Q: The target is a bacterial RNase H type-1 domain-containing protein: MSYEKLIIYTDGGARGNPGPAGIGAVLKTEAGEVVAEISEYLGVATNNQAEYKAVVAAIKKAKELGASELDFFLDSELVVKQLNREYKVKNHDLAPLFVQIYNAIMGFKKVVFRHVPREQNKEADKLANLAMDKAGSFTST

The starting nanobody, numbered sequentially like the target, is: QLQLVESGGGLVQAGGSMRLSCAASRNIGSGMVGWHRQAPGKQRELVAKIRGDDTDYADSVKGRFTISRDNTKNTVYLQMNSLKVEDTAVYYCAALNLDILRTYWGQGTQVTVSS

The two are predicted to dock like this:
Amino acid sequence: MSYEKLIIYTDGGARGNPGPAGIGAVLKTEAGEVVAEISEYLGVATNNQAEYKAVVAAIKKAKELGASELDFFLDSELVVKQLNREYKVKNHDLAPLFVQIYNAIMGFKKVVFRHVPREQNKEADKLANLAMDKAGSFTST
Amino acid sequence: QLQLVESGGGLVQAGGSMRLSCAASRNIGSGMVGWHRQAPGKQRELVAKIRGDDTDYADSVKGRFTISRDNTKNTVYLQMNSLKVEDTAVYYCAALNLDILRTYWGQGTQVTVSS
């Protein structure tokens, strides 16, 4: 199965900055059907590192699904501006992730990064929190 | 529309050399150009990329392959030395337009390395 275009919501965050971090992503068809979800614990990372790593993970999944075009939606305006080259990435820990994303973009016909309000990113946020919640759990029973 | 045409592929014995060319129909400017390859039964992989003077390589080809460009000819080259049978693949040129984040692909050129 391959998809012509995927609509992708990503979120990454940490509890502390840096702190225990997780990522979430929802990959949808243009019709709105969910075709993949990502919920992954990262260990210790910053909020911005988690945001970037969520994009990396979603690109990898989109490639596995055979997509040609990607529309990304993130609730971090800073990260969107950096990915659109409106702001430079000077942070030593973020620059490698930025390069990794741009190397991966070459594999697609077209990629778009857009900002959305946090309210419109709840599914990805929930998946990121789920990953952090599961990693913080200890067997109590 | 930007068009890319690969040339230079063919049959070569292991240990040999080959140079691939990627001719662009117009100036690529500050865009990023990469050579990708796809071996039978494998996923397409980035082999080398160039943007301005910055180059980068996959670990499997470091020290053997060199990417370069000639801006006067709108052409990007891949010099492949010390070729191995494992380098057998279809090689694709790709150019990423950084202003609109759109990638243009060539049709590919076959490289076959025989032992």
């Amino acid at each position: 199965m391959s998809y012509e275009k995927l609509i992708i919501y990503t979120d990454g965050g940490a509890r502390g900055n840096p702190g225990p971090a997780g990522i979430g992503a929802v990959l949808k068809t243009e019709a709105g059907e969910v075709v993949a979800e990502i919920s992954e614990y990262l260990g210790v990372a910053t909020n911005n590192q988690a945001e970037y790593k969520a994009v990396v993970a979603a690109i990898k999944k989109a490639k596995e699904l055979g997509a040609s075009e990607l529309d990304f939606f993130l609730d971090s305006e800073l990260v969107v501006k950096q990915l659109n080259r409106e702001y430079k990435v000077k942070n030593h820990d973020l620059a490698p992730l930025f390069v990794q994303i741009y190397n991966a973009i070459m594999g697609f016909k077209k990629v778009v990064f857009r900002h959305v309000p946090r309210e419109q990113n709840k599914e990805a946020d929930k998946l990121a929190n789920l990953a952090m919640d599961k990693a913080g759990s200890f067997t109590s029973t | 529309q930007l068009q890319l045409v690969e040339s230079g592929g063919g049959l070569v014995q292991a240990g040999g050399s080959m140079r691939l060319s990627c001719a662009a129909s117009r100036n690529i400017g500050s865009g990023m150009v990469g050579w990708h390859r796809q071996a039978p039964g494998k996923q397409r992989e980035l082999v080398a990329k160039i943007r301005g003077d910055d180059t980068d390589y996959a670990d499997s080809v470091k020290g053997r392959f060199t990417i370069s460009r000639d801006n006067t000819k709108n052409t990007v080259y891949l010099q492949m030395n010390s070729l191995k049978v494992e380098d057998t693949a279809v090689y694709y040129c790709a150019a990423l337009n950084l202003d609109i984040l759109r990638t243009y692909w060539g049709q590919g050129t076959q490289v076959t390395v025989s032992s």

A: All structures and effects here are computed predictions of the interface, not measurements.

Q: What does R51E do in the binder's CDR2?

A: R51 sits near the target's R85, one positive charge beside another. With glutamate there, predicted affinity rises. E51 forms a salt bridge with R85, and turning repulsion into attraction probably outweighs the packing lost between binder L101 and target V111, and between binder R102 and target K109. This mutant becomes the baseline.

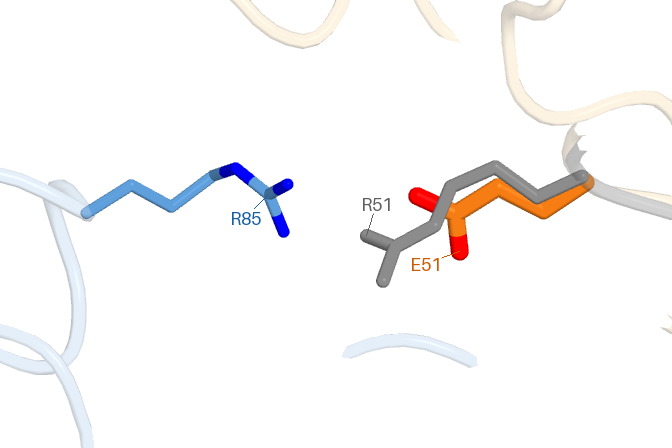
R51E beside target R85, with the old side chain gray, the new one orange and target residues blue. In every panel, a dashed line is a polar contact in that particular model; the text counts only contacts that most of the models share.

Q: What about L101I, in CDR3?

A: L101 rests against target Y102 and F113 and shares a backbone hydrogen bond with V111. The mutant is expected to be a weaker binder. Isoleucine keeps that bond and touches V111 and F113, but loses Y102. Elsewhere, binder T103 gains a hydrogen bond to target M106, while binder L96 leaves target I105. Branching closer to the backbone seems to fit less well.

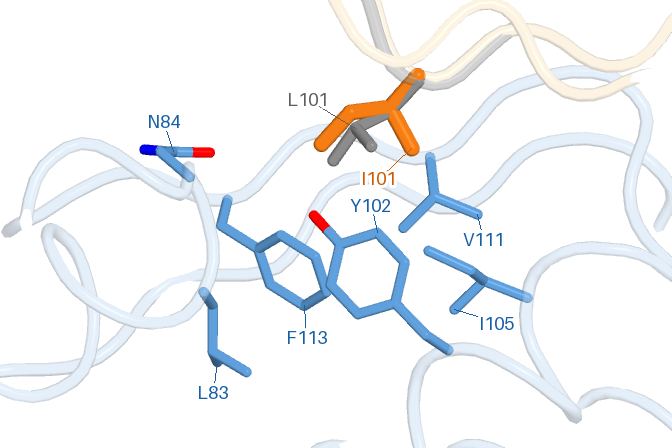
L101I with target Y102, I105, V111 and F113.

Q: And M32V+K49T?

A: M32 in CDR1 touches target Y102 and M106, while K49 in CDR2 lies against target N103 and M106, hydrogen-bonding to the former. Predicted affinity falls sharply, and no reliable pose emerges. The shorter side chains may not reach their partners, though neither edit can be singled out.

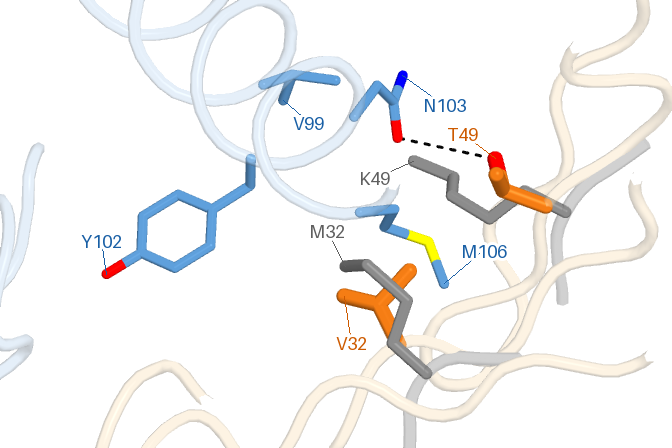
M32V+K49T with target V99, Y102, N103 and M106.

Q: How does V33Q+L98P fare?

A: V33 in CDR1 only grazes target M106, whereas L98 in CDR3 leans on target R85 and Y102. Predicted affinity falls, and the binder's placement is uncertain. Proline could remove that packing and constrain the loop, but the glutamine may also contribute.

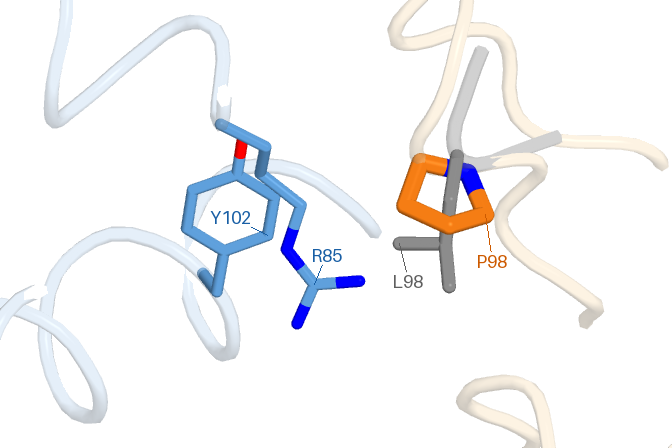
L98P with target R85 and Y102.

Q: What happens with T103N?

A: This CDR3 threonine contacts target M106, hydrogen-bonds to the backbone of F108 and pairs backbone to backbone with K109. A much weaker binder is expected, with no dependable picture of its contacts. Asparagine is also polar, but probably cannot reproduce the compact arrangement of threonine's hydroxyl and methyl groups.

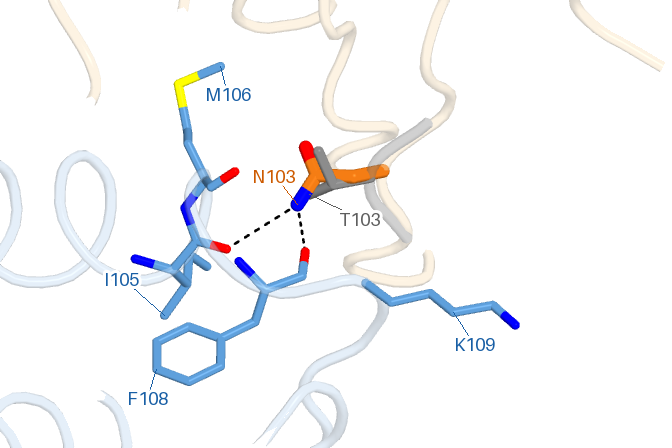
T103N with target M106, F108 and K109.

Q: And I100Y, in the same loop?

A: I100 just brushes target K110 and V111. Predicted affinity falls steeply with tyrosine, and the pose is unresolved. Such light contacts don't explain the loss, although a bulky ring might disturb the loop's shape.

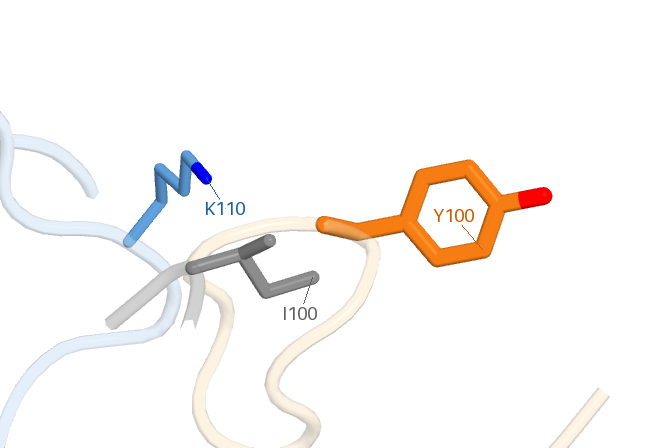
I100Y laid onto the baseline pose, near target K110.

Q: What comes of K49H+L101V?

A: K49 engages target N103 and M106, and L101 meets target Y102, V111 and F113. This mutant is expected to bind far more weakly, and it cannot be placed with confidence. Both replacements are shorter, so two parts of the interface may loosen at once, in unknown proportions.

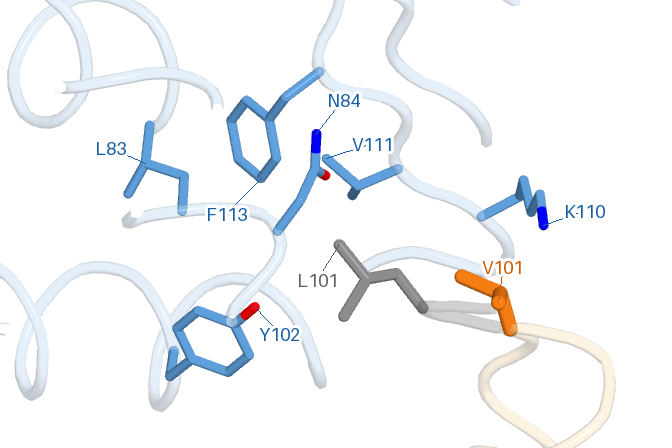
L101V laid onto the baseline pose, with target Y102, V111 and F113.

Q: How about G34Y+I100D?

A: G34 in CDR1 scarcely reaches target M106, and I100 lightly touches target K110 and V111. There is a large fall in predicted affinity, with no trustworthy pose. A ring in place of glycine could crowd M106, or aspartate could unsettle CDR3, but the pair doesn't separate these possibilities.

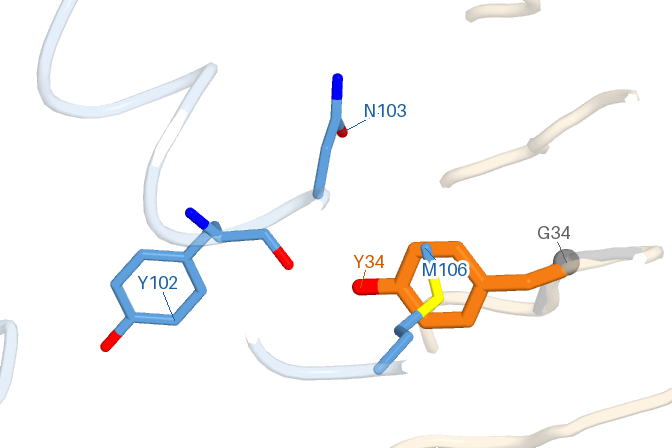
G34Y laid onto the baseline pose, with target Y102, N103 and M106.

Q: What does L96Q do?

A: L96 in CDR3 nestles against target Y102, I105 and M106. Predicted affinity falls a long way, leaving the new contacts uncertain. That patch is largely hydrophobic, so a polar amide would probably shed water there without finding good hydrogen-bond partners.

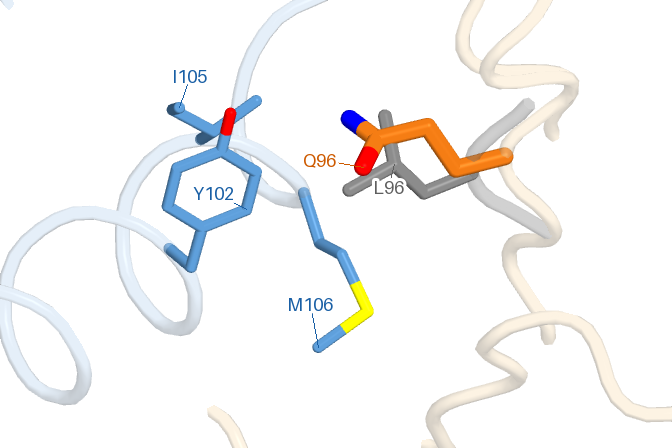
L96Q laid onto the baseline pose, with target Y102, I105 and M106.

Q: And K49Y+D56L, both in CDR2?

A: K49 hydrogen-bonds to target N103 and touches M106, while D56 only skims N103. The pair is expected to make a much weaker binder, with no settled pose. Losing lysine's flexible reach is a plausible cause, but K49 changes only alongside other edits, so its own importance is unproven.

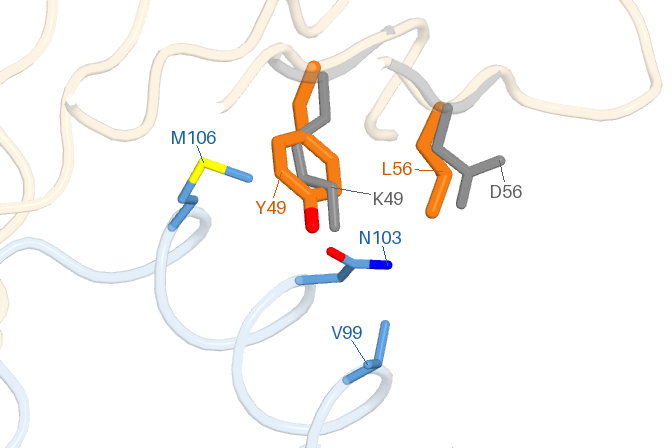
K49Y+D56L laid onto the baseline pose, with target V99, N103 and M106.

Q: What about L101N?

A: The leucine packs against the rings of target Y102 and F113 and bonds to the backbone of V111. With asparagine, predicted affinity falls. N101 makes only glancing contact with target K109, K110 and V111, suggesting that a small polar group cannot hold this site. A new hydrogen bond between binder D56 and target N103 apparently doesn't compensate.

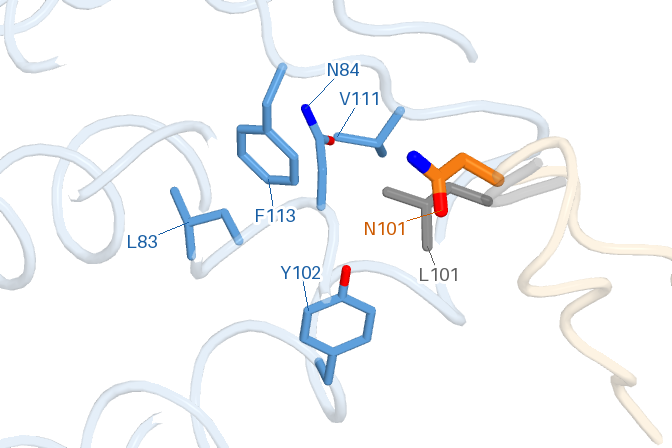
L101N with target Y102, V111 and F113.

Q: And L101F?

A: This replaces the same leucine, beside target Y102 and F113, with an aromatic residue. Predicted affinity falls sharply, and no convincing pose is found. Hydrophobicity alone seems insufficient, as the ring may be too large or rigid for the space.

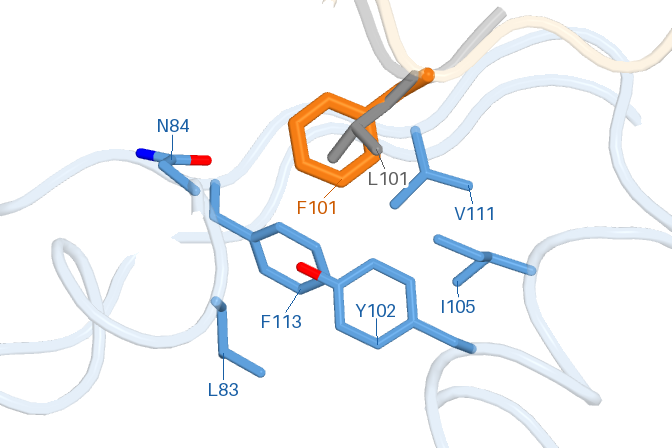
L101F with target Y102, I105, V111 and F113.

Q: How does D99K+I100T turn out?

A: In CDR3, D99 has no consistent target partner, and I100 grazes target K110 and V111. The mutant is expected to be a stronger binder, so both edits join R51E in the baseline. K99 still has no steady partner and T100 makes the same faint contacts, which neither explains the gain nor shows which edit supplies it.

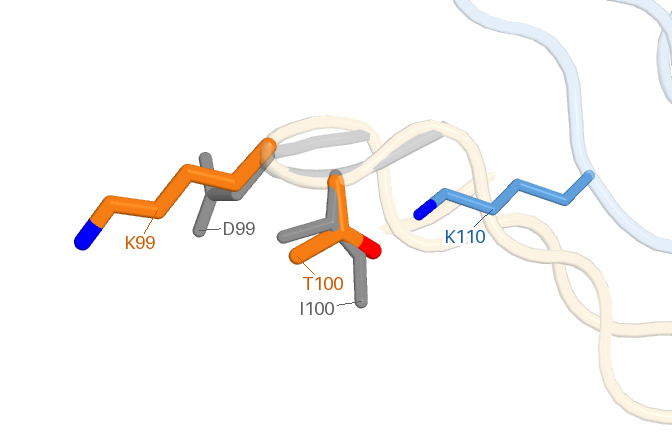
D99K+I100T near target K110.

Q: What is the effect of L101E?

A: In this baseline, L101 touches target Y102, I105 and F113, alongside its backbone bond with V111. Predicted affinity falls. Glutamate retains the bond but none of the packing, probably because a charge suits this nonpolar site poorly. Binder R102 gains a salt bridge with target E69, but binder L96 and L98 lose their contacts with target M106 and Y102, respectively.

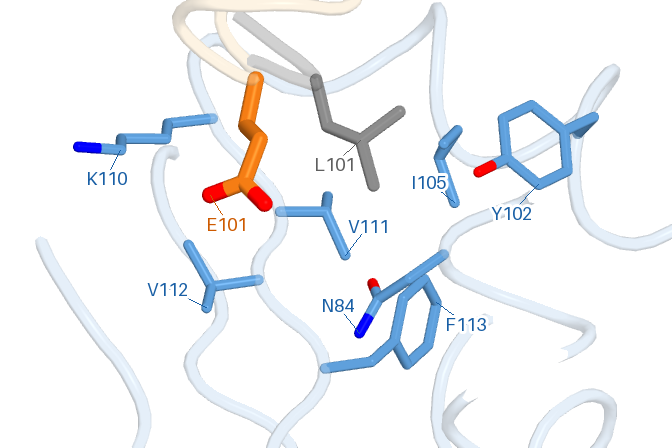
L101E with target Y102, I105, V111 and F113.

Q: And L96I?

A: L96 lies against target Y102, I105 and M106. Its isomer is expected to give a far weaker binder, and the pose becomes unreliable. Since both glutamine and isoleucine do poorly, this position appears to need leucine's shape as well as its hydrophobicity.

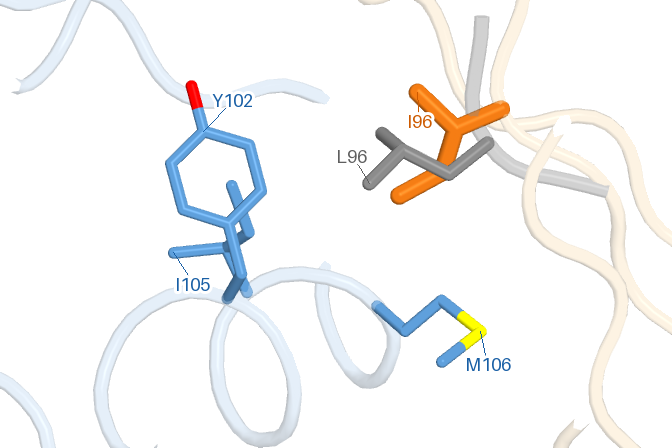
L96I laid onto the baseline pose, with target Y102, I105 and M106.

Q: What does M32E do?

A: M32 rests on target Y102 and M106. Predicted affinity falls heavily, and the new contacts cannot be assigned. The likely cost is putting a carboxylate where a flexible nonpolar chain covers a hydrophobic surface.

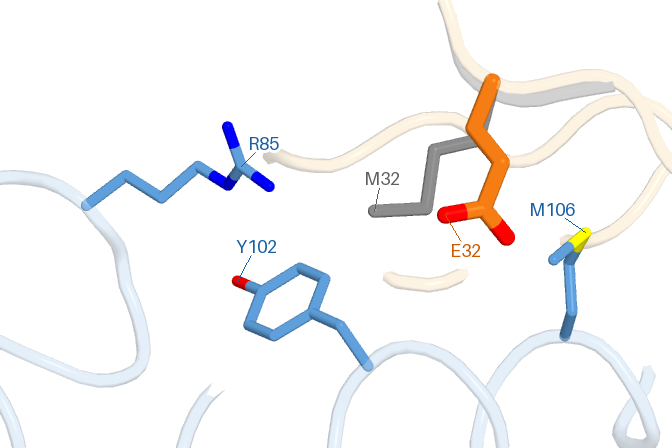
M32E laid onto the baseline pose, with target R85, Y102 and M106.

Q: How about L101I+T103I?

A: L101 contacts target Y102, I105, V111 and F113, while T103 touches target M106 and bonds to the backbones of F108 and K109. A much weaker binder is expected, without a credible pose. Isoleucine lacks threonine's hydrogen-bonding hydroxyl, which may add to the penalty seen earlier for L101I alone.

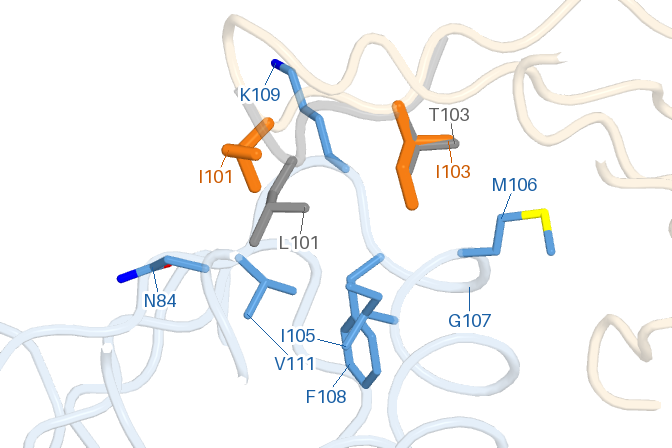
L101I+T103I laid onto the baseline pose, with target I105, M106, F108, K109 and V111.

Q: And G31F, in CDR1?

A: G31 makes no lasting contact with the target. Predicted affinity rises, and the edit enters the baseline. F31 has no steady partner either, so the contacts don't account for the gain. An effect on the loop's flexibility is one possibility.

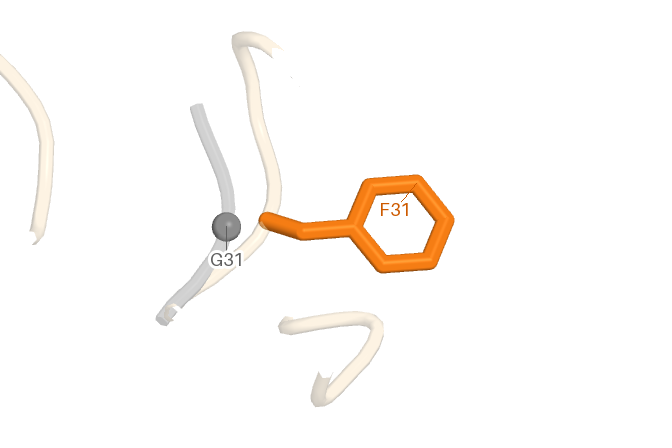
G31F, with no target residue close enough to draw.

Q: Which design comes out best overall?

A: The one carrying G31F+R51E+D99K+I100T, which has a confidently predicted interface and is expected to be a far stronger binder than the start. Its sequence is: QLQLVESGGGLVQAGGSMRLSCAASRNIGSFMVGWHRQAPGKQRELVAKIEGDDTDYADSVKGRFTISRDNTKNTVYLQMNSLKVEDTAVYYCAALNLKTLRTYWGQGTQVTVSS

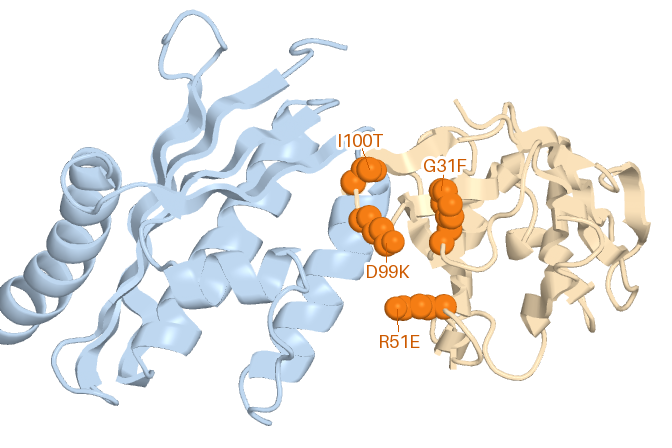
The whole final complex, with the target pale blue, the binder pale orange and the side chains that differ from the start as orange spheres.

Q: What does this target want from a binder?

A: The predictions favor closely fitted nonpolar cover for target Y102, I105 and M106, supplied by binder M32, L96, L98 and L101. Leucine is preferred over every alternative tried at 96 and 101. Binder H36, A94 and W105 also meet M106, though none is varied.

They also favor hydrogen bonds to the target's backbone, from binder L101 to V111 and from a threonine at binder position 103 to F108 and K109. Glutamate suits binder position 51, opposite target R85, and lysine at 49 looks worth keeping for target N103, on less direct evidence. Binder F31 and the K99 and T100 pair are favored for reasons the contacts leave open.

On the binder, the predictions argue against a positive charge at 51, a negative one at 32, polar or beta-branched residues at 96 and 101, and aromatic rings at 100 and 101.